Substitutions in a minibinder against a SpoIIAA-like protein from Thalassobaculum

The binder covers a mostly helical surface of a SpoIIAA-like protein from Thalassobaculum, where an exposed tryptophan, a phenylalanine and several aliphatic side chains lie among arginines and a lysine. All structures and outcomes described here are computed, not measured.

Target sequence: MSPEGTAHPASVATGEVPGGRISWEVDYRRLVLIIRLCGGVTDDDLSNGVPEIWHRHPEVLDCATLVDARELTGEGKYGWRGLRDVSSAWKRFAMGRDAGTRVAIVLRDTLLTKLARAVSFDYPGSVFRIFFSVEDAEDWLGMR

Starting binder sequence: MGELFRRLFREGSAEFDAFMDAFVRSPEGRRFFDRYIDDPDFRRDPELRERASREFARHYRRYRRWARRQ

Backbone model:
């Protein structure tokens, strides 16, 4: 996109999953989907909400993903079902087109670390890494 | 990938999901994760994966026996 004489399109799209506990942003300049998990995220928020982002914005297949879970509290009692459902939905959505796609997960909680590590084995093409700072995750994803 | 991971992702049963939630919160589950899943070489070591699979299956069988008595 040249700045000379061409109007610059919006650089991001944003939204929320119903319930407001999950928000998302697609950064078109950096080709990253950012998913923010806040507060009492439930299994249903994950199972029903996260795949809807992909279906509404199929261009995210060309993006890396940054999951910012630093504000996730566990109060909504998310667990294995929600994470497994997301991985199953991703497989149906991506249909093998996700080879080498990077997923960075930023978290504080040791329980979520274990669940995320275990579920990562169900993503056939994606490369997962867990971080404890957003800055490190952004560096790994090439956003800076 | 071993039997552990095929079962984890193919079955999707409510009983298995409940087991996983209890297991990751238990002392036994924490030790299992520390010994196997959190080991950075786990993905590349078939013997670790096979050992983990057998140990996991024992915990799941024990859980199922307990759950059926409730």
């Amino acid at each position: 996109m040249s700045p000379e004489g061409t109007a610059h399109p919006a650089s991001v799209a944003t939204g929320e999953v119903p319930g407001g506990r999950i928000s998302w942003e697609v950064d078109y300049r950096r080709l990253v989907l950012i998913i923010r998990l806040c507060g009492g995220v439930t299994d249903d928020d994950l199972s029903n909400g996260v795949p809807e982002i992909w279906h509404r914005h199929p261009e995210v297949l060309d993006c890396a993903t940054l999951v910012d879970a630093r504000e996730l509290t566990g109060e909504g009692k998310y667990g294995w079902r929600g994470l497994r459902d997301v991985s199953s939905a991703w497989k149906r959505f991506a249909m093998g087109r996700d080879a080498g796609t990077r997923v960075a997960i930023v978290l504080r909680d040791t329980l979520l670390t274990k669940l995320a590590r275990a579920v990562s084995f169900d993503y056939p093409g994606s490369v997962f890494r867990i971080f404890f700072s957003v800055e490190d995750a952004e560096d790994w994803l090439g956003m800076r | 990938m071993g039997e552990l991971f095929r079962r984890l992702f193919r079955e999707g049963s409510a009983e298995f999901d409940a087991f996983m939630d209890a297991f990751v919160r238990s002392p036994e589950g924490r030790r299992f994760f520390d010994r196997y899943i959190d080991d950075p070489d786990f993905r590349r070591d078939p013997e670790l994966r096979e050992r983990a699979s057998r140990e996991f299956a024992r915990h799941y069988r024990r859980y199922r026996r307990w759950a059926r008595r409730q």

The 70-residue binder meets this surface with its first three helices and adjoining loops. Helices 1 and 2 surround target W80, and helix 2 also reaches target R81, R84, L111 and L115. Helix 3 lies along target K114, R117 and A118, and the following loop meets target S120 and F121. Each round modifies the current lead, initially the starting design, and is compared with it.

Round 1 introduces D17P/D38H/R43A, and the variant is predicted to bind much more weakly. In the lead, binder D17 and D38 form salt bridges with target R84 and K114, respectively, while binder R43 hydrogen-bonds to target S120 and rests against F121. The variant cannot be placed reliably on the target. Lost charge pairing, a lost hydrogen bond and a proline in helix 2 could each contribute.

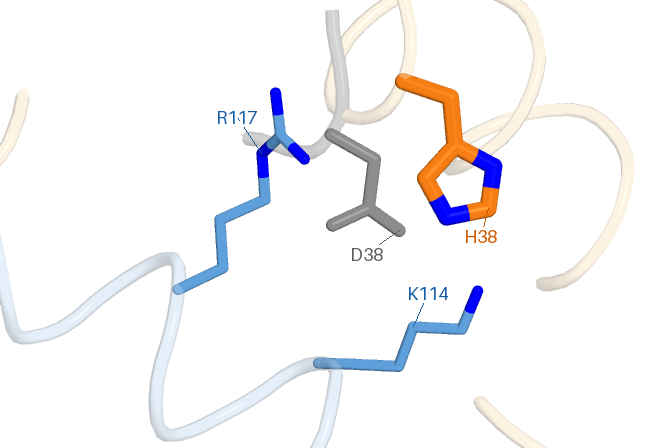
D38H near target K114 and R117, with the old side chain in gray, the new one in orange and target residues in blue. Only one of the repeated predictions is pictured each time, with dashes for its possible hydrogen bonds; the text counts only contacts that most of the models share.

Round 2 tests F42R, which is predicted to bind more tightly and becomes the current lead. Binder F42 lies against target F121, whereas the arginine makes no lasting contact. Helix 1 also adjusts: binder F5 moves from target F121 to W80, binder L8 leaves W80, and binder F9 gains target R84 and S87. The benefit may come from this reseating, since the arginine offers no direct explanation.

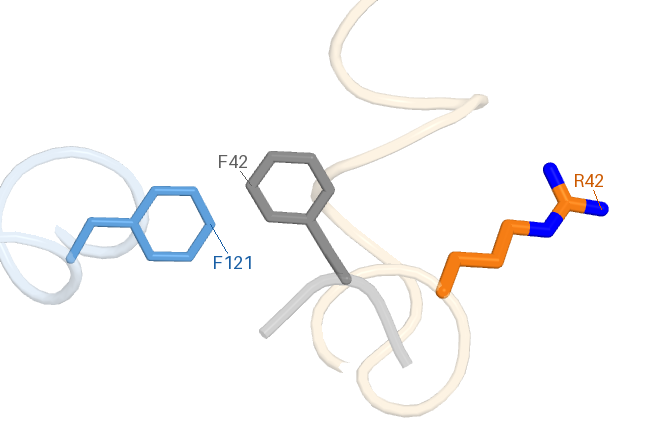
F42R beside target F121.

With S13D/R25Y/R43A in round 3, predicted binding is far weaker, and no dependable complex emerges. In the lead, binder S13 only grazes target R84, binder R25 leans on target L111, and binder R43 touches target F121 while lying near the like-charged R117. Alanine would remove that repulsion but also the contact with F121. R43A has now appeared in two weakened variants, though never alone.

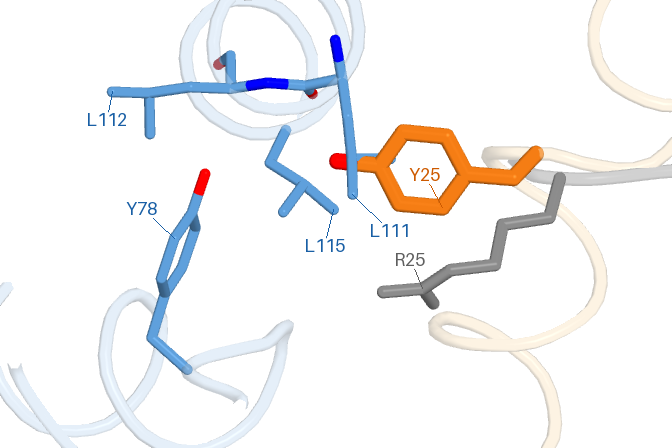
R25Y with target Y78, L111, L112 and L115, the variant overlaid on the earlier design's pose.

In round 4, F33D alone is predicted to bind much more weakly. Binder F33, in helix 3, covers target K114 and A118, and the aspartate variant has no well-defined binding mode. Although an acid could in principle pair with the lysine, this position appears to need a large nonpolar surface against the lysine's hydrocarbon stem and the alanine.

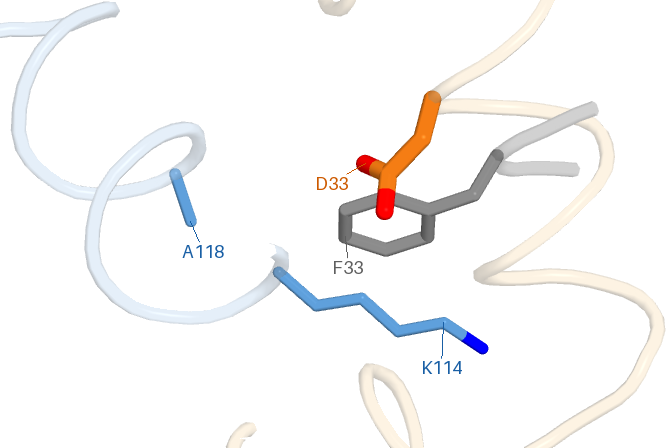
F33D beside target K114 and A118.

Round 5 makes the single substitution G12S, and predicted binding falls sharply. Binder G12, in the loop between helices 1 and 2, only brushes target R84, so its contacts do not explain why the variant's placement becomes uncertain. Glycine permits backbone angles that other residues disfavor, and the turn may need them to position both helices.

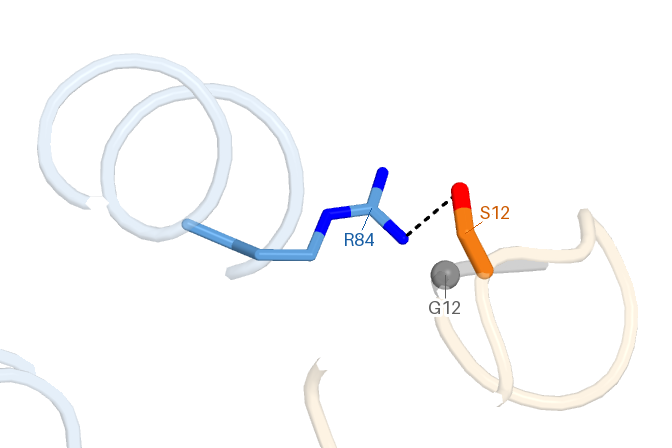
G12S near target R84.

Round 6 combines M1L/F9V, giving a design that is predicted to bind more tightly and takes over as lead. Binder L1 keeps the methionine's contact with target F121 but gives up A118. Binder V9 retains target R84 and D122 while releasing W80, S87 and V119, all of which the phenylalanine touches, and binder D21 loses some contact with target W80. A smaller side chain may let helix 1 settle more comfortably, but the reduced contacts do not explain the gain, and neither substitution is tested alone.

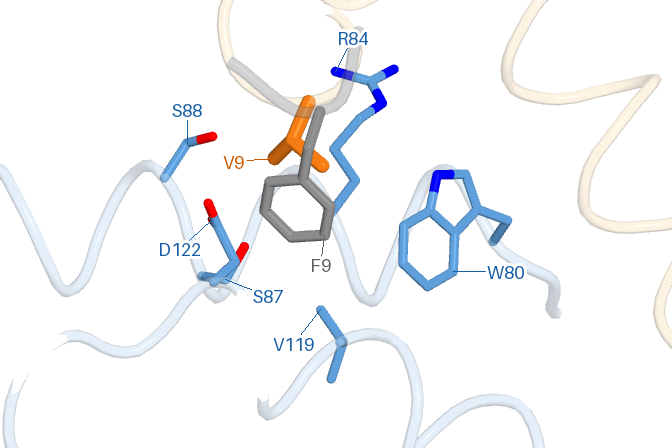
F9V among target W80, R84, S87, S88, V119 and D122.

The round 7 variant, V9A/R30E/R43V, is predicted to bind far more weakly. Binder A9 only skims target W80 and R84, and V43 loses the arginine's contact with target F121. Binder E30 forms a salt bridge with target K114, which R30 scarcely reaches, but the bridge from binder D38 to that lysine disappears. Binder D17 gains a hydrogen bond to target W80, while binder F16 loses target R84. The new salt bridge thus seems only to replace an old one, leaving the loss of side-chain bulk at positions 9 and 43 uncompensated.

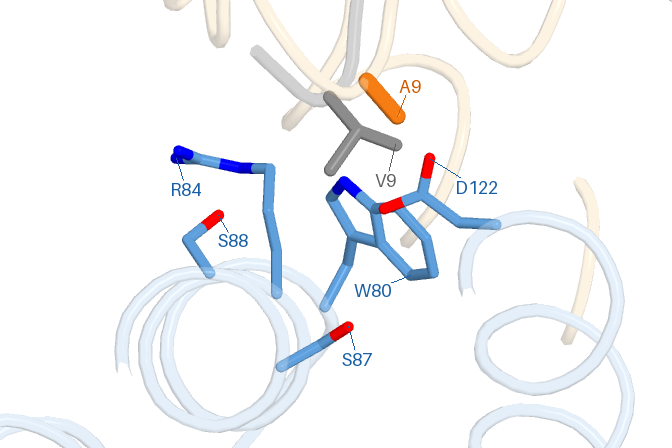
V9A with target W80, R84, S87, S88 and D122.

Round 8 tests F5I, for which much weaker binding is predicted. In the lead, binder F5 touches both target W80 and F121, whereas the isoleucine variant yields no trustworthy arrangement. Hydrophobicity alone is evidently insufficient, and the reach and flat face of the ring probably matter between these aromatic residues.

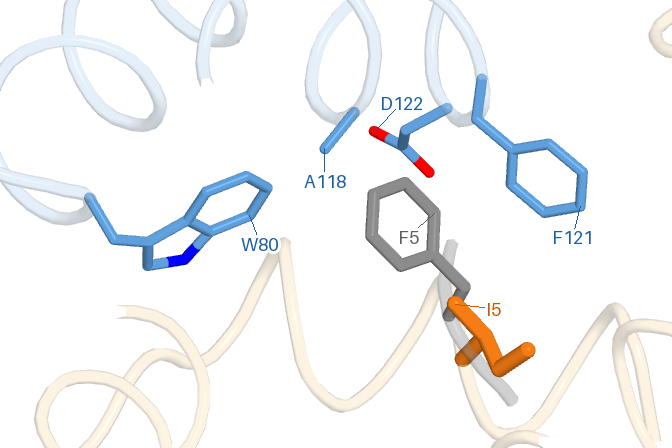
F5I among target W80, A118, F121 and D122.

L1F/F16Y, in round 9, is predicted to bind much more weakly. Binder L1 touches target F121 and binder F16 lies against target W80 and R84, but the variant's position on the target is unresolved. A ring at the N terminus could crowd F121, or the tyrosine hydroxyl could fit poorly beside W80; the round does not distinguish these possibilities.

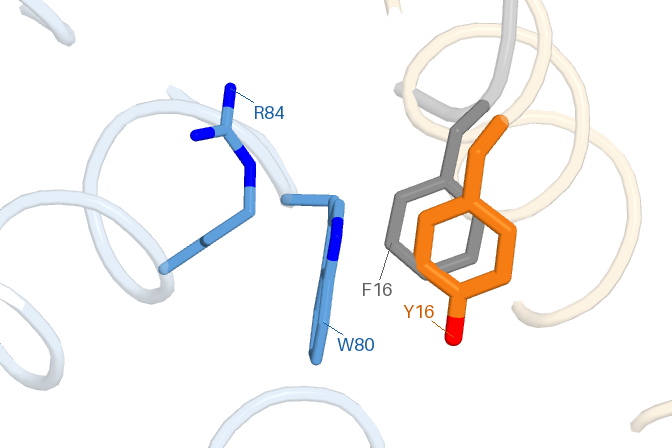
F16Y beside target W80 and R84.

Round 10 brings L1M/R6E/D21N, with predicted binding essentially unchanged, so the lead is retained. Binder M1 touches target F121 as the leucine does, and position 6 has no persistent target contact with either charge. Binder N21 preserves the aspartate's hydrogen bond to the backbone of target W80, suggesting that this bond needs no negative charge. The tolerance of methionine also hints that F9V matters more than M1L in round 6.

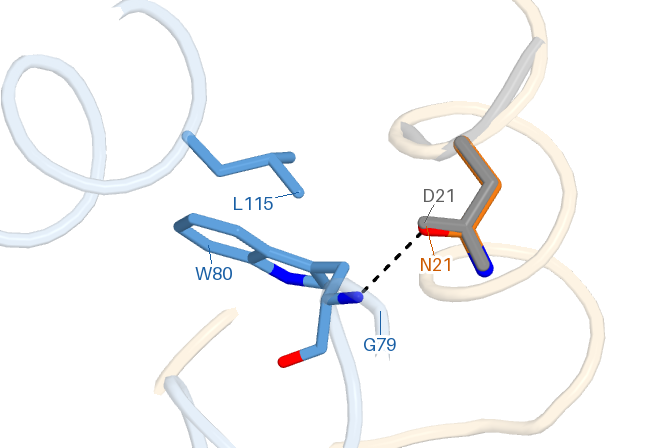
D21N near target G79, W80 and L115.

For F5Q/D17E/F33N in round 11, the prediction is far weaker binding, without a credible bound structure. Polar amides replace binder F5, which touches target W80 and F121, and binder F33, which covers target K114 and A118. Binder D17 contacts target W80 and R81 and pairs with R84; glutamate keeps its charge but extends its reach. Removing both rings could suffice, given rounds 4 and 8, so little can be concluded about D17E.

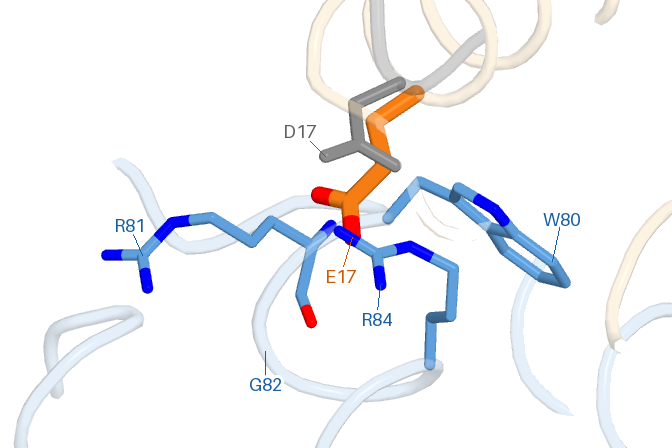
D17E with target W80, R81, G82 and R84, the variant overlaid on the earlier design's pose.

Round 12 introduces F23L/D39N/R42L, which is predicted to bind more tightly and becomes the current lead. Binder positions 23 and 39 make no sustained target contact before or after, whereas L42, unlike the arginine, settles against target F121. Binder D34 gains a salt bridge with target K114, and binder I37 reaches target A118 as binder F33 leaves it. Binder R43 gains a hydrogen bond to target S120 and no longer lies close to R117. Leucine may cover F121 without the constraints of the original ring, although the other two substitutions could also help by adjusting the binder's fold.

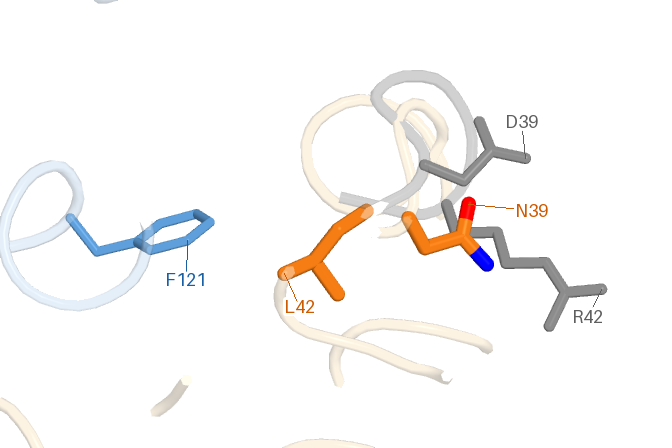
R42L and D39N, with target F121.

In round 13, G12A/L42F/R43Y is predicted to bind much more weakly, and its docking is uncertain. The variant alters the loop glycine next to target R84, restores a ring where binder L42 meets target F121, and replaces binder R43, which contacts target S120 and F121. Two adjacent rings may crowd that site, but round 5 suggests that losing the glycine could be enough.

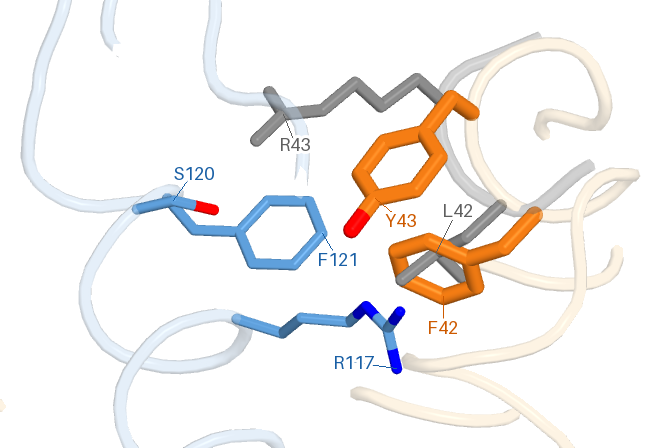
R43Y and L42F with target R117, S120 and F121, the variant overlaid on the earlier design's pose.

Round 14 tests R61A, which is predicted to bind about as tightly as the lead and is not carried forward. Neither arginine nor alanine at this helix 4 position engages the target, consistent with a site outside the interface.

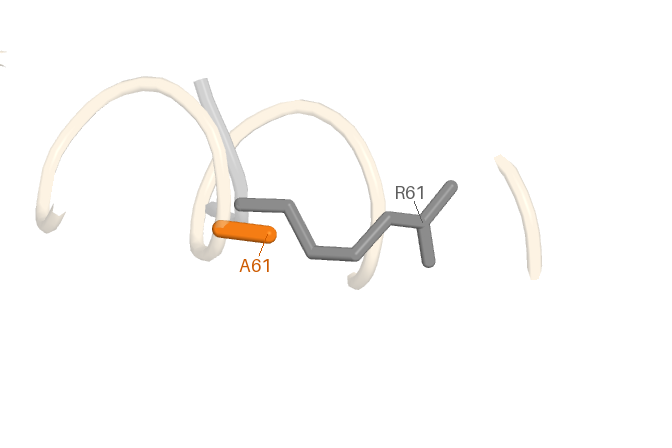
R61A, with no target residue close enough to be drawn.

S13T, in round 15, leaves predicted binding about the same, and the lead stays. Binder T13 loses the serine's marginal contact with target R84, while the backbone of binder G12 gains a hydrogen bond to that arginine. The loop appears to accommodate this small change beside the glycine without net benefit.

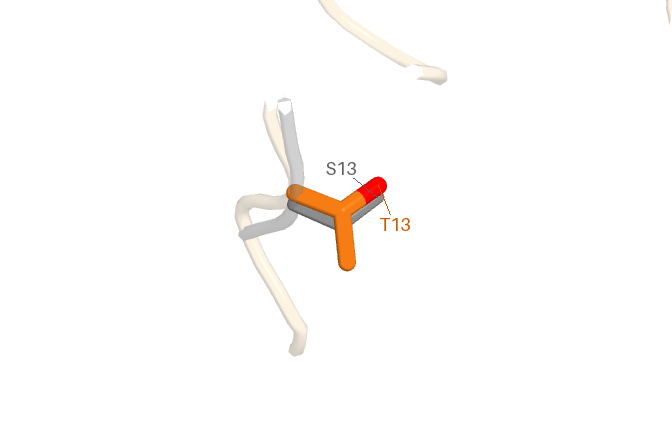
S13T, which has no target residue near enough to show.

Round 16 combines I37D/A52G/Q70R, and the variant is predicted to bind far more weakly. Binder I37 contacts target R117 and A118; the aspartate forms a salt bridge with R117 but loses A118. Binder D38 loses both its bridge to target K114 and its contact with R117, and binder F33 shifts from K114 to A118. New contacts from binder F5 to target D122 and from binder Y36 to target F121 apparently do not compensate. Positions 52 and 70 remain off the interface, though glycine could destabilize helix 4. As in round 7, an added acid seems to displace existing interactions.

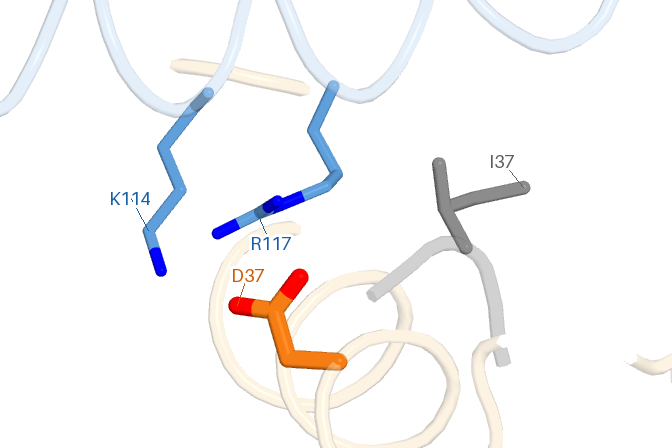
I37D with target K114 and R117, the old binder overlaid on the new pose.

With F16V/F33V in round 17, much weaker binding is predicted, and the complex is poorly defined. In the lead, binder F16 contacts target W80 and R84, and binder F33 contacts target K114. Valine is nonpolar but probably too short to fill either space, and its branching is less favorable in helices.

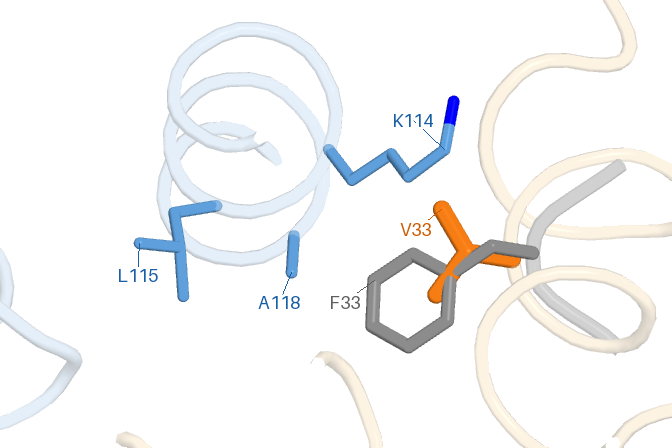
F33V near target K114, L115 and A118.

The best design overall is the round 12 lead, which differs from the start by M1L/F9V/F23L/D39N/F42L. It is predicted to bind much more tightly than the starting design, with a confidently modelled interface.

Final binder sequence: LGELFRRLVREGSAEFDAFMDALVRSPEGRRFFDRYIDNPDLRRDPELRERASREFARHYRRYRRWARRQ

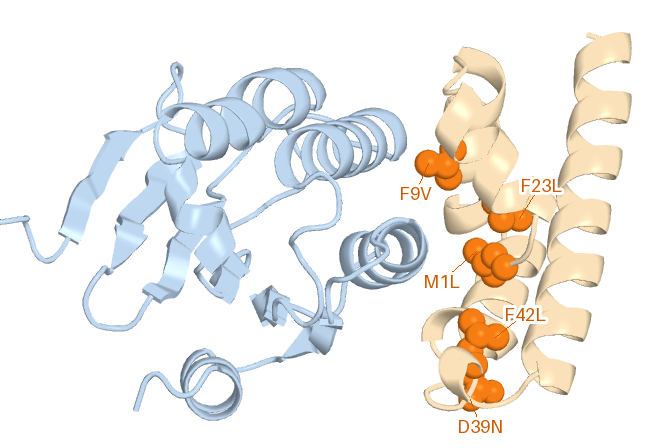
The final complex, with the target in pale blue, the binder in pale orange and side chains that differ from the start as orange spheres.

The predictions favor a binder that covers this target's aromatic residues and the stems of its basic side chains with nonpolar groups of suitable size. Binder F5, F16 and M20 surround target W80, binder V24 meets target L111, K114 and L115, and binder F33 and I37 cover target K114, R117 and A118. Single substitutions support keeping the phenylalanines at 5 and 33 and the glycine at 12, while the evidence for F16 and I37 comes from combined changes. More bulk is not always preferred: the best design has valine at 9, against target R84 and D122, and leucine at 42, against target F121.

Polar contacts complete the modelled interface. Binder D17 pairs with target R84, binder D34 with K114, and binder D38 with K114 and R117. Position 21 hydrogen-bonds to the backbone of target W80 as either aspartate or asparagine. Binder R43 contacts target S120 and F121, and every variant replacing it is predicted to bind much more weakly, though each carries other substitutions. Binder positions 6, 13 and 61 appear more tolerant. The predictions argue against replacing the interface rings with small or polar side chains, giving up the loop glycine, or adding acids at the expense of nonpolar contacts and established salt bridges.